Target, a STAS domain-containing protein from Methylocystaceae (possibly a single domain of it): MITVRLPEILDIRAASPLAAELLHARGNPLTIDASDVAKVGTQCIQVLLSAHATWTADGLPLNVAHPSETLLDALETLGIPFTKISEQESAK

Starting design, a minibinder of 66 residues: SYSLEDMIKIIREIARKYYGVELPDDIAESAADALLKTYLEKGLNPEEVEKLGKNVVKVELKAYEN

In silico complex, binder last:
């Protein structure tokens, strides 16, 4: 089990470092802690979508825990269901 | 079919038309990439591209507001 904590600001400059960090966790069950996310752009959302697809293809769970209201609002605006970035719906 | 450059032009036109702004190059590219990926996945028509583009630009503007 690996846990990755998302930074407060997930803008375009954060996308490559985030993708690299998630890639290092590949091959392991993954929990992403999204409680601190205060700003998120579309490129970082694409990174999360790609990570979930990768873990699904690997047959391993990826779950997003404690998604901030900011992250949930961005997904809703883009029409992306939470299940596209997380295997389980967050309990909160 | 649309290239990334085509989508950047569309995103900039949407930002000007609906939000009255010129996007910085990196933000326009990020928004265009998201729009292009959805277009390729779902085969959006021009009306759907514009509708999604409005929402993509909205997310970017909100992410970068002070």
């Amino acid at each position: 089990m690996i846990t990755v904590r998302l930074p407060e600001i997930l803008d375009i400059r954060a996308a490559s470092p985030l993708a690299a960090e998630l890639l290092h966790a590949r091959g392991n069950p993954l929990t992403i802690d999204a409680s601190d996310v205060a700003k998120v752009g579309t490129q970082c959302i694409q990174v999360l979508l790609s990570a979930h697809a990768t873990w699904t293809a690997d047959g391993l769970p990826l779950n997003v825990a404690h998604p901030s209201e900011t992250l949930l609002d961005a997904l809703e605006t883009l029409g992306i269901p939470f299940t596209k970035i997380s295997e389980q719906e967050s309990a909160k | 079919s649309y290239s990334l450059e085509d989508m950047i032009k569309i995103i900039r036109e949407i930002a000007r038309k609906y939000y009255g702004v010129e996007l910085p190059d990196d933000i326009a590219e990020s928004a265009a990439d998201a729009l292009l990926k959805t277009y390729l996945e779902k085969g959006l028509n021009p009306e759907e591209v514009e509708k999604l583009g409005k929402n993509v630009v909205k997310v970017e503007l909100k992410a970068y507001e002070n």

The site on the target combined helical residues (Ile12, Thr42, Gln43, Gln46, Thr77 and Leu78) with the loop residues Asp11 and Lys39, offering both nonpolar surface and hydrogen-bonding groups. The starting binder met it with Asp26, Ser30 and Ala34 of helix 2, with Asn55, Val56, Val59, Glu60 and Tyr64 of helix 3, and with Glu65 in the loop beyond. All structures and binding effects described here were computed from models, not measured.

Each variant was made from the best design so far, initially the starting one. V59I added a carbon to binder Val59, which lay against the target's Thr42, Thr77 and Leu78. With this mutation, affinity was predicted to decrease. The variant could not be placed on the target with confidence, so its contacts were unknown, but the result suggested that valine already filled the available space.

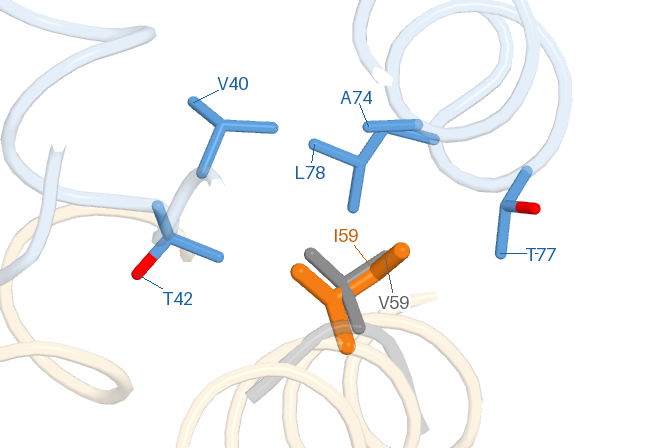
V59I near target Thr42, Thr77 and Leu78, with the old side chain in gray, the new one in orange and target residues in blue. Each close-up shows one of several predicted models, with close polar atoms joined by dashes; the text follows the consensus of the predictions, so the two can differ.

E41R reversed the charge of binder Glu41, a helix 2 residue that only grazed the target's Lys84. The predicted interaction was essentially unaffected, and the mutation was not kept. Arginine found no lasting partner, so this position probably contributed little in the starting design.

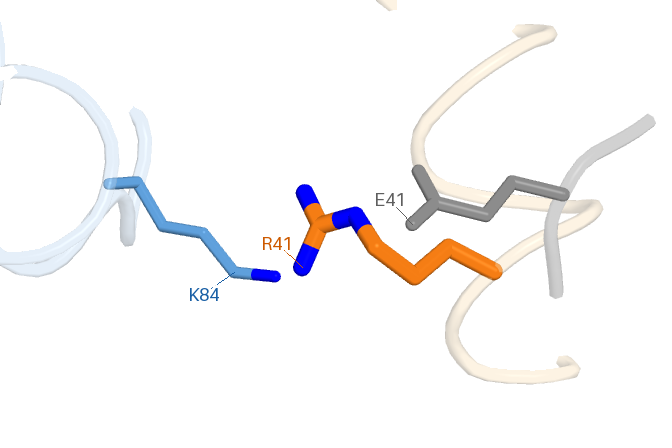
E41R beside target Lys84.

V59Y put an aromatic ring where binder Val59 met the target's Thr42, Thr77 and Leu78. The variant was predicted to be strongly affinity-lowering and was discarded. No reliable bound arrangement emerged. Tyrosine is much larger than isoleucine, and the greater loss was consistent with a tight space.

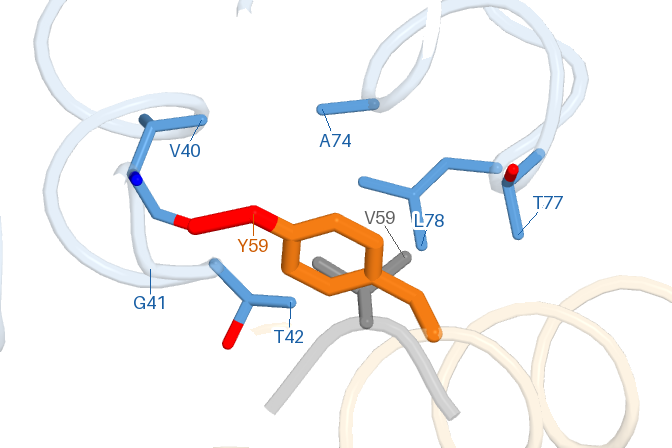
V59Y among target Thr42, Ala74, Thr77 and Leu78.

D26R replaced binder Asp26, which rested on the target's Ile12 from helix 2, with a long, positive side chain. Modelled binding was impaired, so aspartate stayed. The position of the bound variant was uncertain, although repulsion from the nearby target Arg13 was one possible cause.

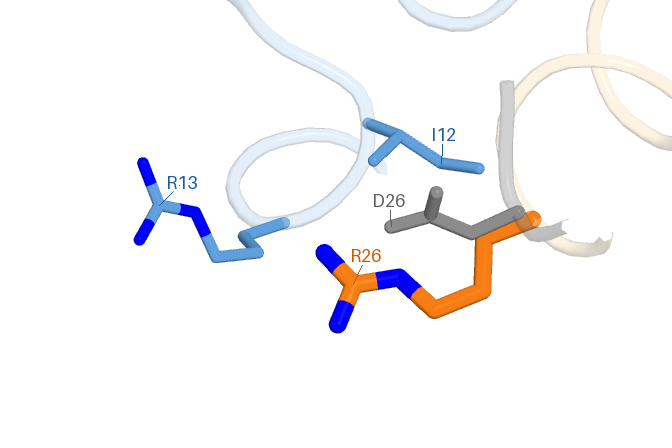
D26R beside target Ile12 and Arg13.

N55T changed binder Asn55, which leaned on the target's Thr77 from helix 3. Relative to the best design so far, it sharply lowered predicted affinity and was dropped. There was no dependable complex to inspect. Threonine branches close to the backbone and has a shorter polar reach than asparagine, either of which might have spoiled the fit.

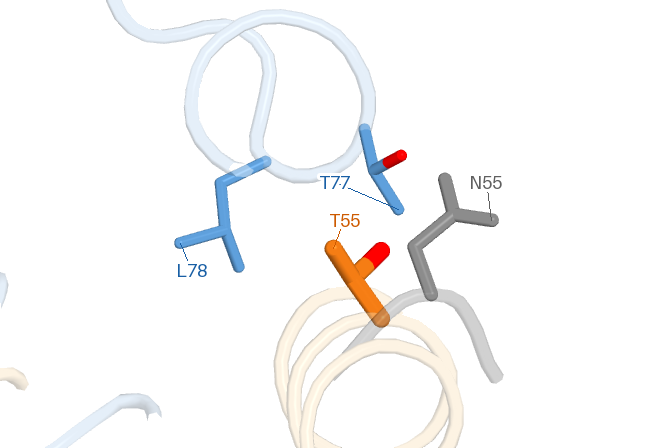
N55T next to target Thr77 and Leu78.

E60V and A63L together made the binder's helix 3 more hydrophobic. Glu60 had lain against target Thr42 and hydrogen-bonded to both its side chain and its backbone, while Ala63 had brushed target Lys39, Val40 and Gly41. With this pair, affinity was expected to fall steeply, and neither mutation was retained. The binder found no convincing placement. Valine cannot make the side-chain hydrogen bonds of glutamate, and leucine may have crowded the target loop, but the two effects could not be separated.

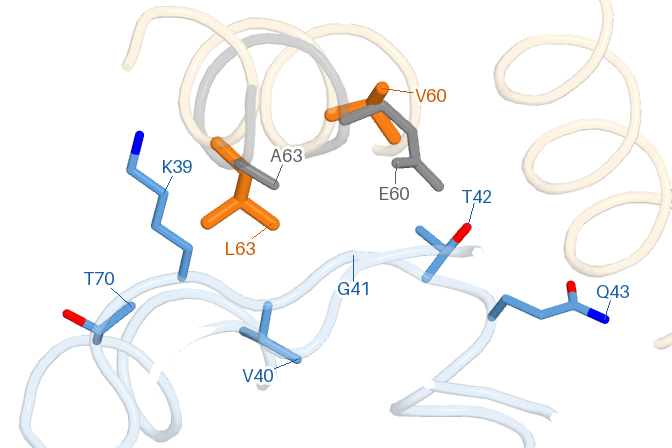
E60V and A63L laid onto the earlier design's pose, near target Lys39, Val40, Gly41 and Thr42.

A31T enlarged binder Ala31, a helix 2 residue in marginal contact with target Thr42. In this variant the computed interaction was disfavoured, and alanine was kept. The new contacts could not be established. Threonine may have been too bulky for the gap, and it also suits a helix less well than alanine does.

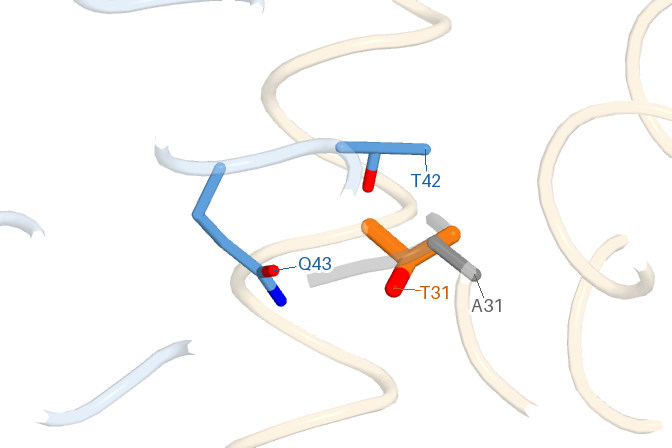
A31T near target Thr42 and Gln43.

S30Q lengthened binder Ser30 in helix 2. The serine had sat against the target's Ile12 and Gln43, with hydrogen bonds to Thr42 and the Gln43 backbone. The prediction classed this variant as affinity-lowering, and it was set aside. No trustworthy complex was obtained. Glutamine can also form hydrogen bonds, but it was perhaps too long for such close quarters.

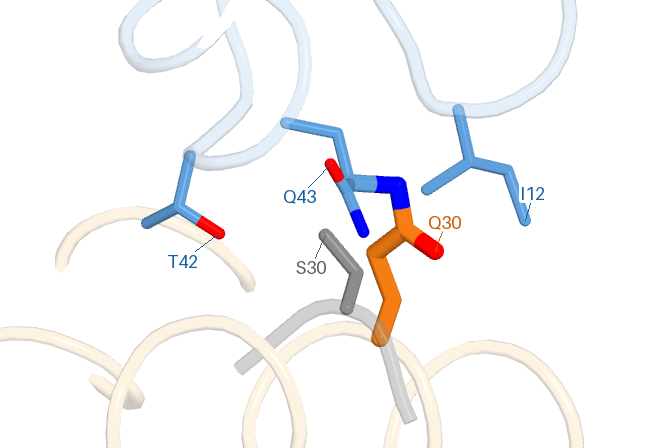
S30Q with target Ile12, Thr42 and Gln43.

A63Y placed a large ring at binder Ala63, which had lightly touched the target's Lys39, Val40 and Gly41. Predicted binding was severely impaired, and the mutation was rejected. The binding geometry was left unresolved. A light contact need not mean spare room, and alanine's small size probably let helix 3 approach this loop.

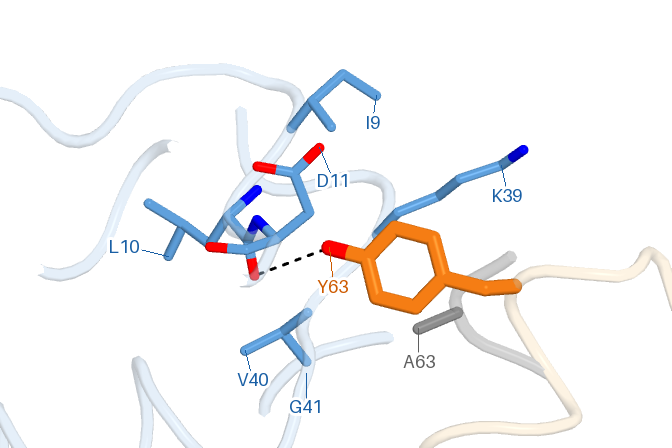
A63Y near target Asp11, Lys39, Val40 and Gly41.

S30W and E60S altered the two binder residues that hydrogen-bonded to target Thr42, of which Ser30 also contacted target Ile12 and Gln43. Against the best design so far, the pair greatly lowered computed affinity and was abandoned. The variant had no well-defined bound position. Tryptophan plausibly overfilled its site while serine fell short of glutamate's reach, though either alone might have explained the loss.

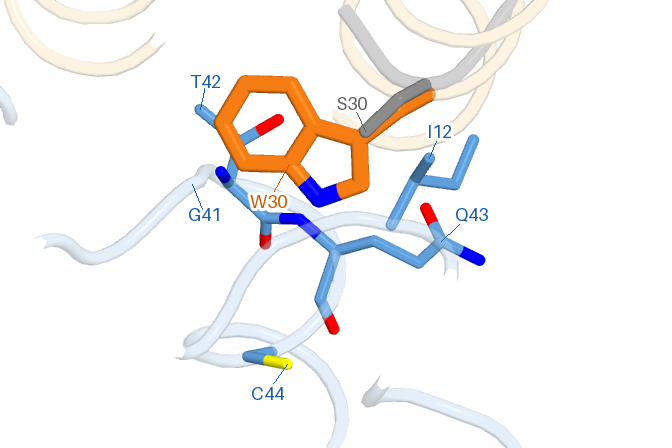
S30W laid onto the earlier design's pose, among target Ile12, Thr42 and Gln43.

T38M changed binder Thr38, a helix 2 residue with no consistent target contact. With this mutation, affinity was predicted to increase, and the variant became the best design so far. Met38 reached the target's Leu78. Its long, flexible, nonpolar side chain apparently bridged a gap that threonine could not, from a position with no established contact to lose.

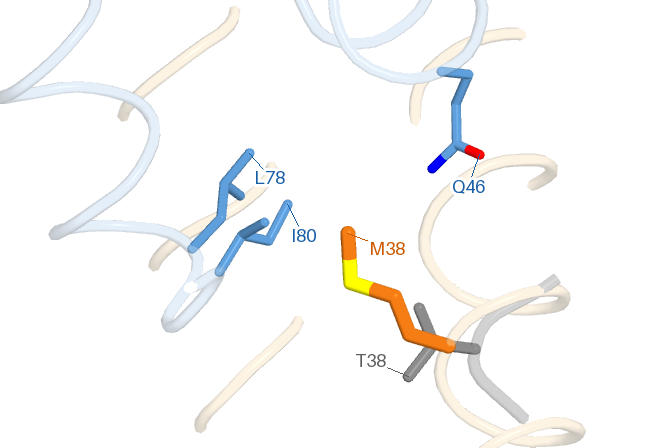
T38M with target Gln46, Leu78 and Ile80.

V59W was made on the design carrying Met38, in which binder Val59 nestled against target Thr42, Ala74, Thr77 and Leu78. The modelled interaction was heavily disfavoured, so valine remained. No credible complex formed in the model. Isoleucine, tyrosine and tryptophan all pointed to the same inference, that this space had little room beyond a valine.

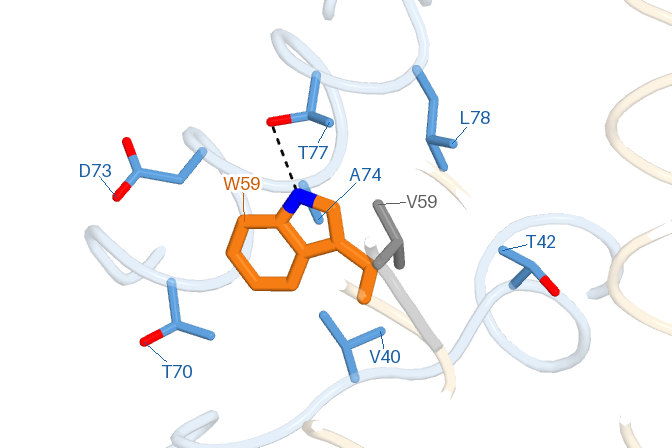
V59W among target Thr42, Ala74, Thr77 and Leu78.

N66P changed the binder's terminal loop residue, Asn66, which skimmed target Lys39. The variant was predicted to be roughly affinity-preserving and was not adopted. Proline made no stable contact, and the end of the chain probably mattered little to the interface.

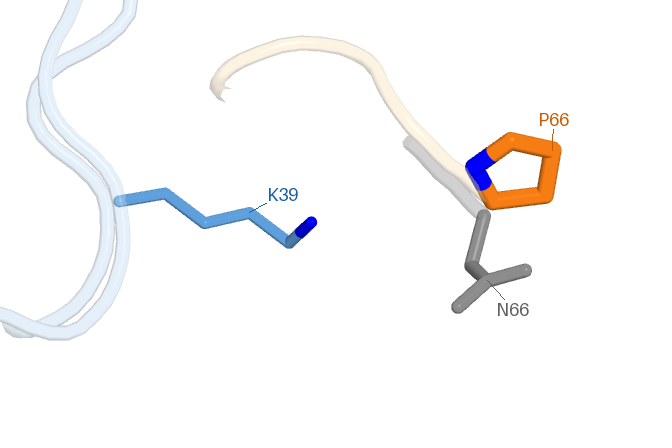
N66P near target Lys39.

K37F exchanged binder Lys37, in faint contact with target Gln46 from helix 2, for an aromatic residue. Predicted binding was improved, and Phe37 joined Met38 in the best design so far. The ring itself only grazed target Gln46 and Leu49. Elsewhere, binder Asp26 gained contact with target Ile12, and binder Ser30 gained hydrogen bonds to target Thr42 and the Gln43 backbone, while binder Met38 and Val59 lost their contacts with target Leu78 and Thr42, respectively. The benefit may therefore have come from a small shift in how the binder sat.

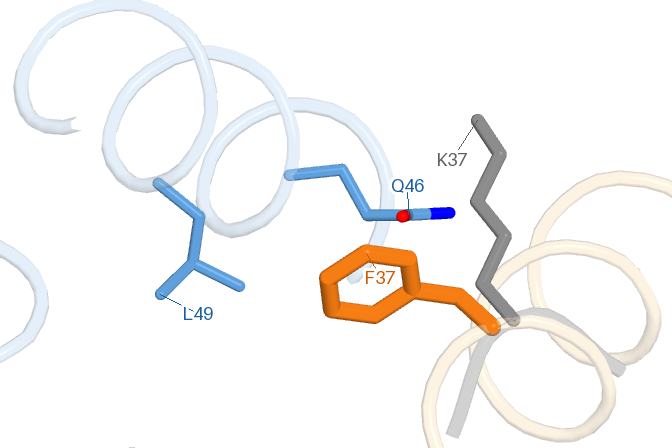
K37F beside target Gln46 and Leu49.

E60R reversed the charge of binder Glu60, the hydrogen-bonding partner of the side chain and backbone of target Thr42. Compared with the best design so far, it lowered predicted affinity by a wide margin and was discarded. Its contacts could not be assigned reliably. A carboxylate can accept hydrogen bonds from both a backbone amide and a hydroxyl, whereas arginine's side chain is a donor, so the loss of an acceptor was a likely cause.

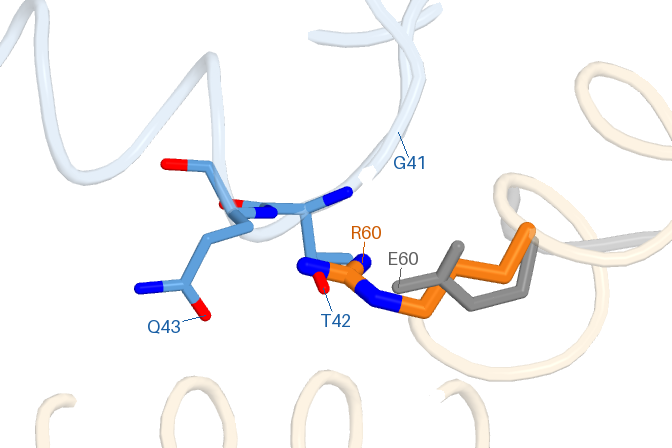
E60R laid onto the earlier design's pose, near target Gly41, Thr42 and Gln43.

K62M removed the charge of binder Lys62, a helix 3 residue that scarcely reached target Lys39. With this mutation, affinity was expected to drop substantially, and lysine was retained. Methionine held no steady contact with the target, while binder Val59 regained its contact with target Thr42. These changes did not explain so large a loss.

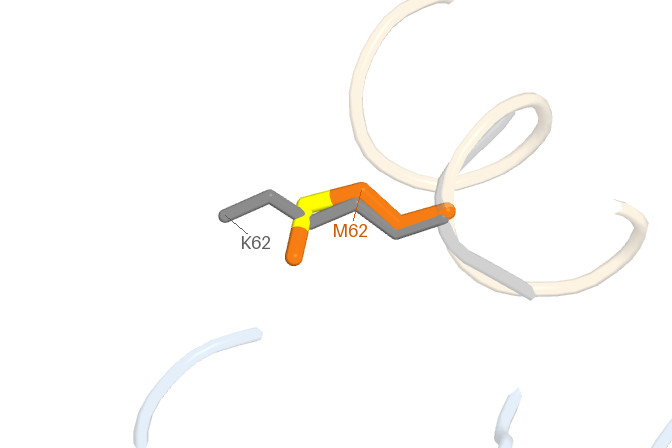
K62M, with no target residue close enough to be drawn.

N55S and V56L changed neighbours in the binder's helix 3. Asn55 had touched target Thr77 and hydrogen-bonded to its backbone, and Val56 had rested on target Leu78. The predicted interaction was strongly disfavoured, and both mutations were dropped. Ser55 kept the hydrogen bond and touched target Thr77 and Leu78, while Leu56 met target Thr42 and Leu78, and binder Val59 also reached Thr42. However, binder Ala34 and Leu52 parted from target Thr42 and Leu78, respectively, and binder Lys42 lost a hydrogen bond to the backbone of target Gly79. The local gains seemed to come at the expense of the wider fit.

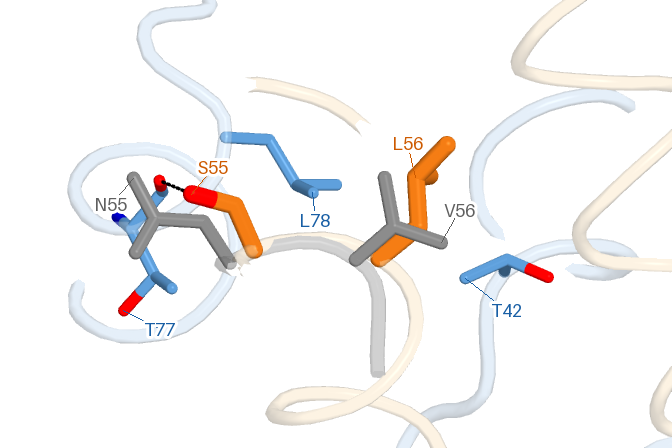
N55S and V56L with target Thr42, Thr77 and Leu78.

D26E and F37K lengthened binder Asp26, which lay on target Ile12, and restored lysine in place of binder Phe37, which brushed target Gln46 and Leu49. Computed binding was impaired, so Asp26 and Phe37 stayed. Glu26 still met target Ile12 and Lys37 grazed target Gln46. Binder Val59 regained target Thr42, but binder Ser30 lost hydrogen bonds to Thr42 and the Gln43 backbone. This partly reversed the changes seen with K37F, suggesting that the reversion contributed, although the effect of D26E was not isolated.

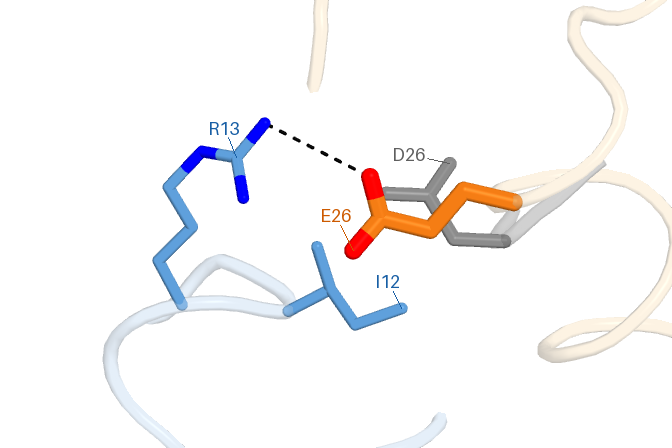
D26E beside target Ile12 and Arg13.

S30V and A34F made the binder's helix 2 more hydrophobic. Ser30 had hydrogen-bonded to target Thr42 and Gln43, and Ala34 had touched target Thr42. Relative to the best design so far, the pair raised predicted affinity, and both mutations were kept. Val30 settled against target Ile12 and Gln43, while Phe34 spread across target Thr42, Ile45, Gln46 and Leu78. Broader nonpolar packing probably outweighed the loss of the serine's hydrogen bonds and of a salt bridge between binder Glu41 and target Lys84. Neither mutation could be credited alone.

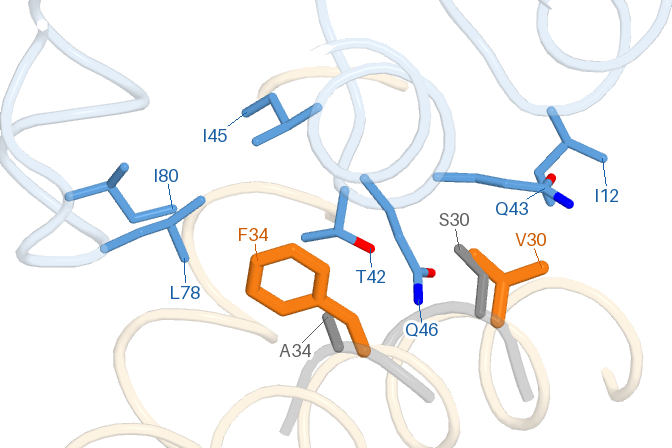
S30V and A34F among target Ile12, Thr42, Gln43, Ile45, Gln46 and Leu78.

The best design overall carried S30V, A34F, K37F and T38M. It was predicted to bind far better than the starting design, and its interface was modelled with confidence.

Final design: SYSLEDMIKIIREIARKYYGVELPDDIAEVAADFLLFMYLEKGLNPEEVEKLGKNVVKVELKAYEN

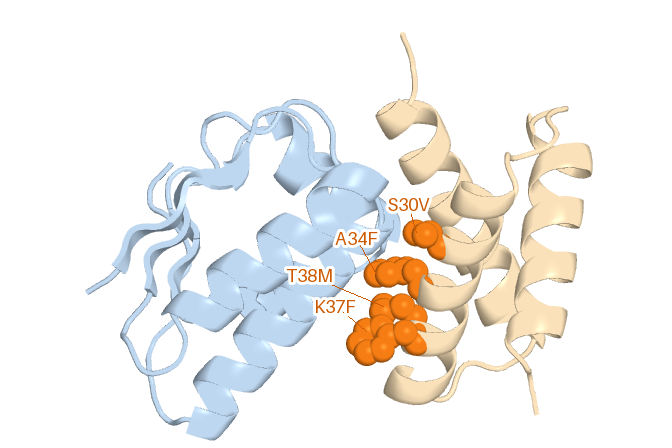
The whole final complex, with the target in pale blue, the binder in pale orange and the side chains that differ from the start as orange spheres.

Taken together, the predictions favoured a binder that preserved the close fit of helix 3. That meant an acceptor with the reach of Glu60 for target Thr42, a compact Val59 against target Ala74, Thr77 and Leu78, and Asn55 at the backbone of target Thr77. The binder's aliphatic Leu52 and Val56 covered target Leu78, and its small Ala63 fitted against target Val40. Binder Tyr64 lay on target Asp11 and Ile12 and hydrogen-bonded to the Ile12 backbone, while the backbone of binder Glu65 bonded to target Lys39, though neither binder position was varied.

The predicted gains came from nonpolar side chains on the binder's helix 2: compact Val30 paired with aromatic Phe34 in the interface, and Phe37 and Met38 at its edge, with Asp26 retained beside target Ile12. The predictions argued against extra bulk at binder positions 31, 59 and 63, long side chains at 30, arginine at 26, and the tested replacements of Asn55, Glu60 and Lys62.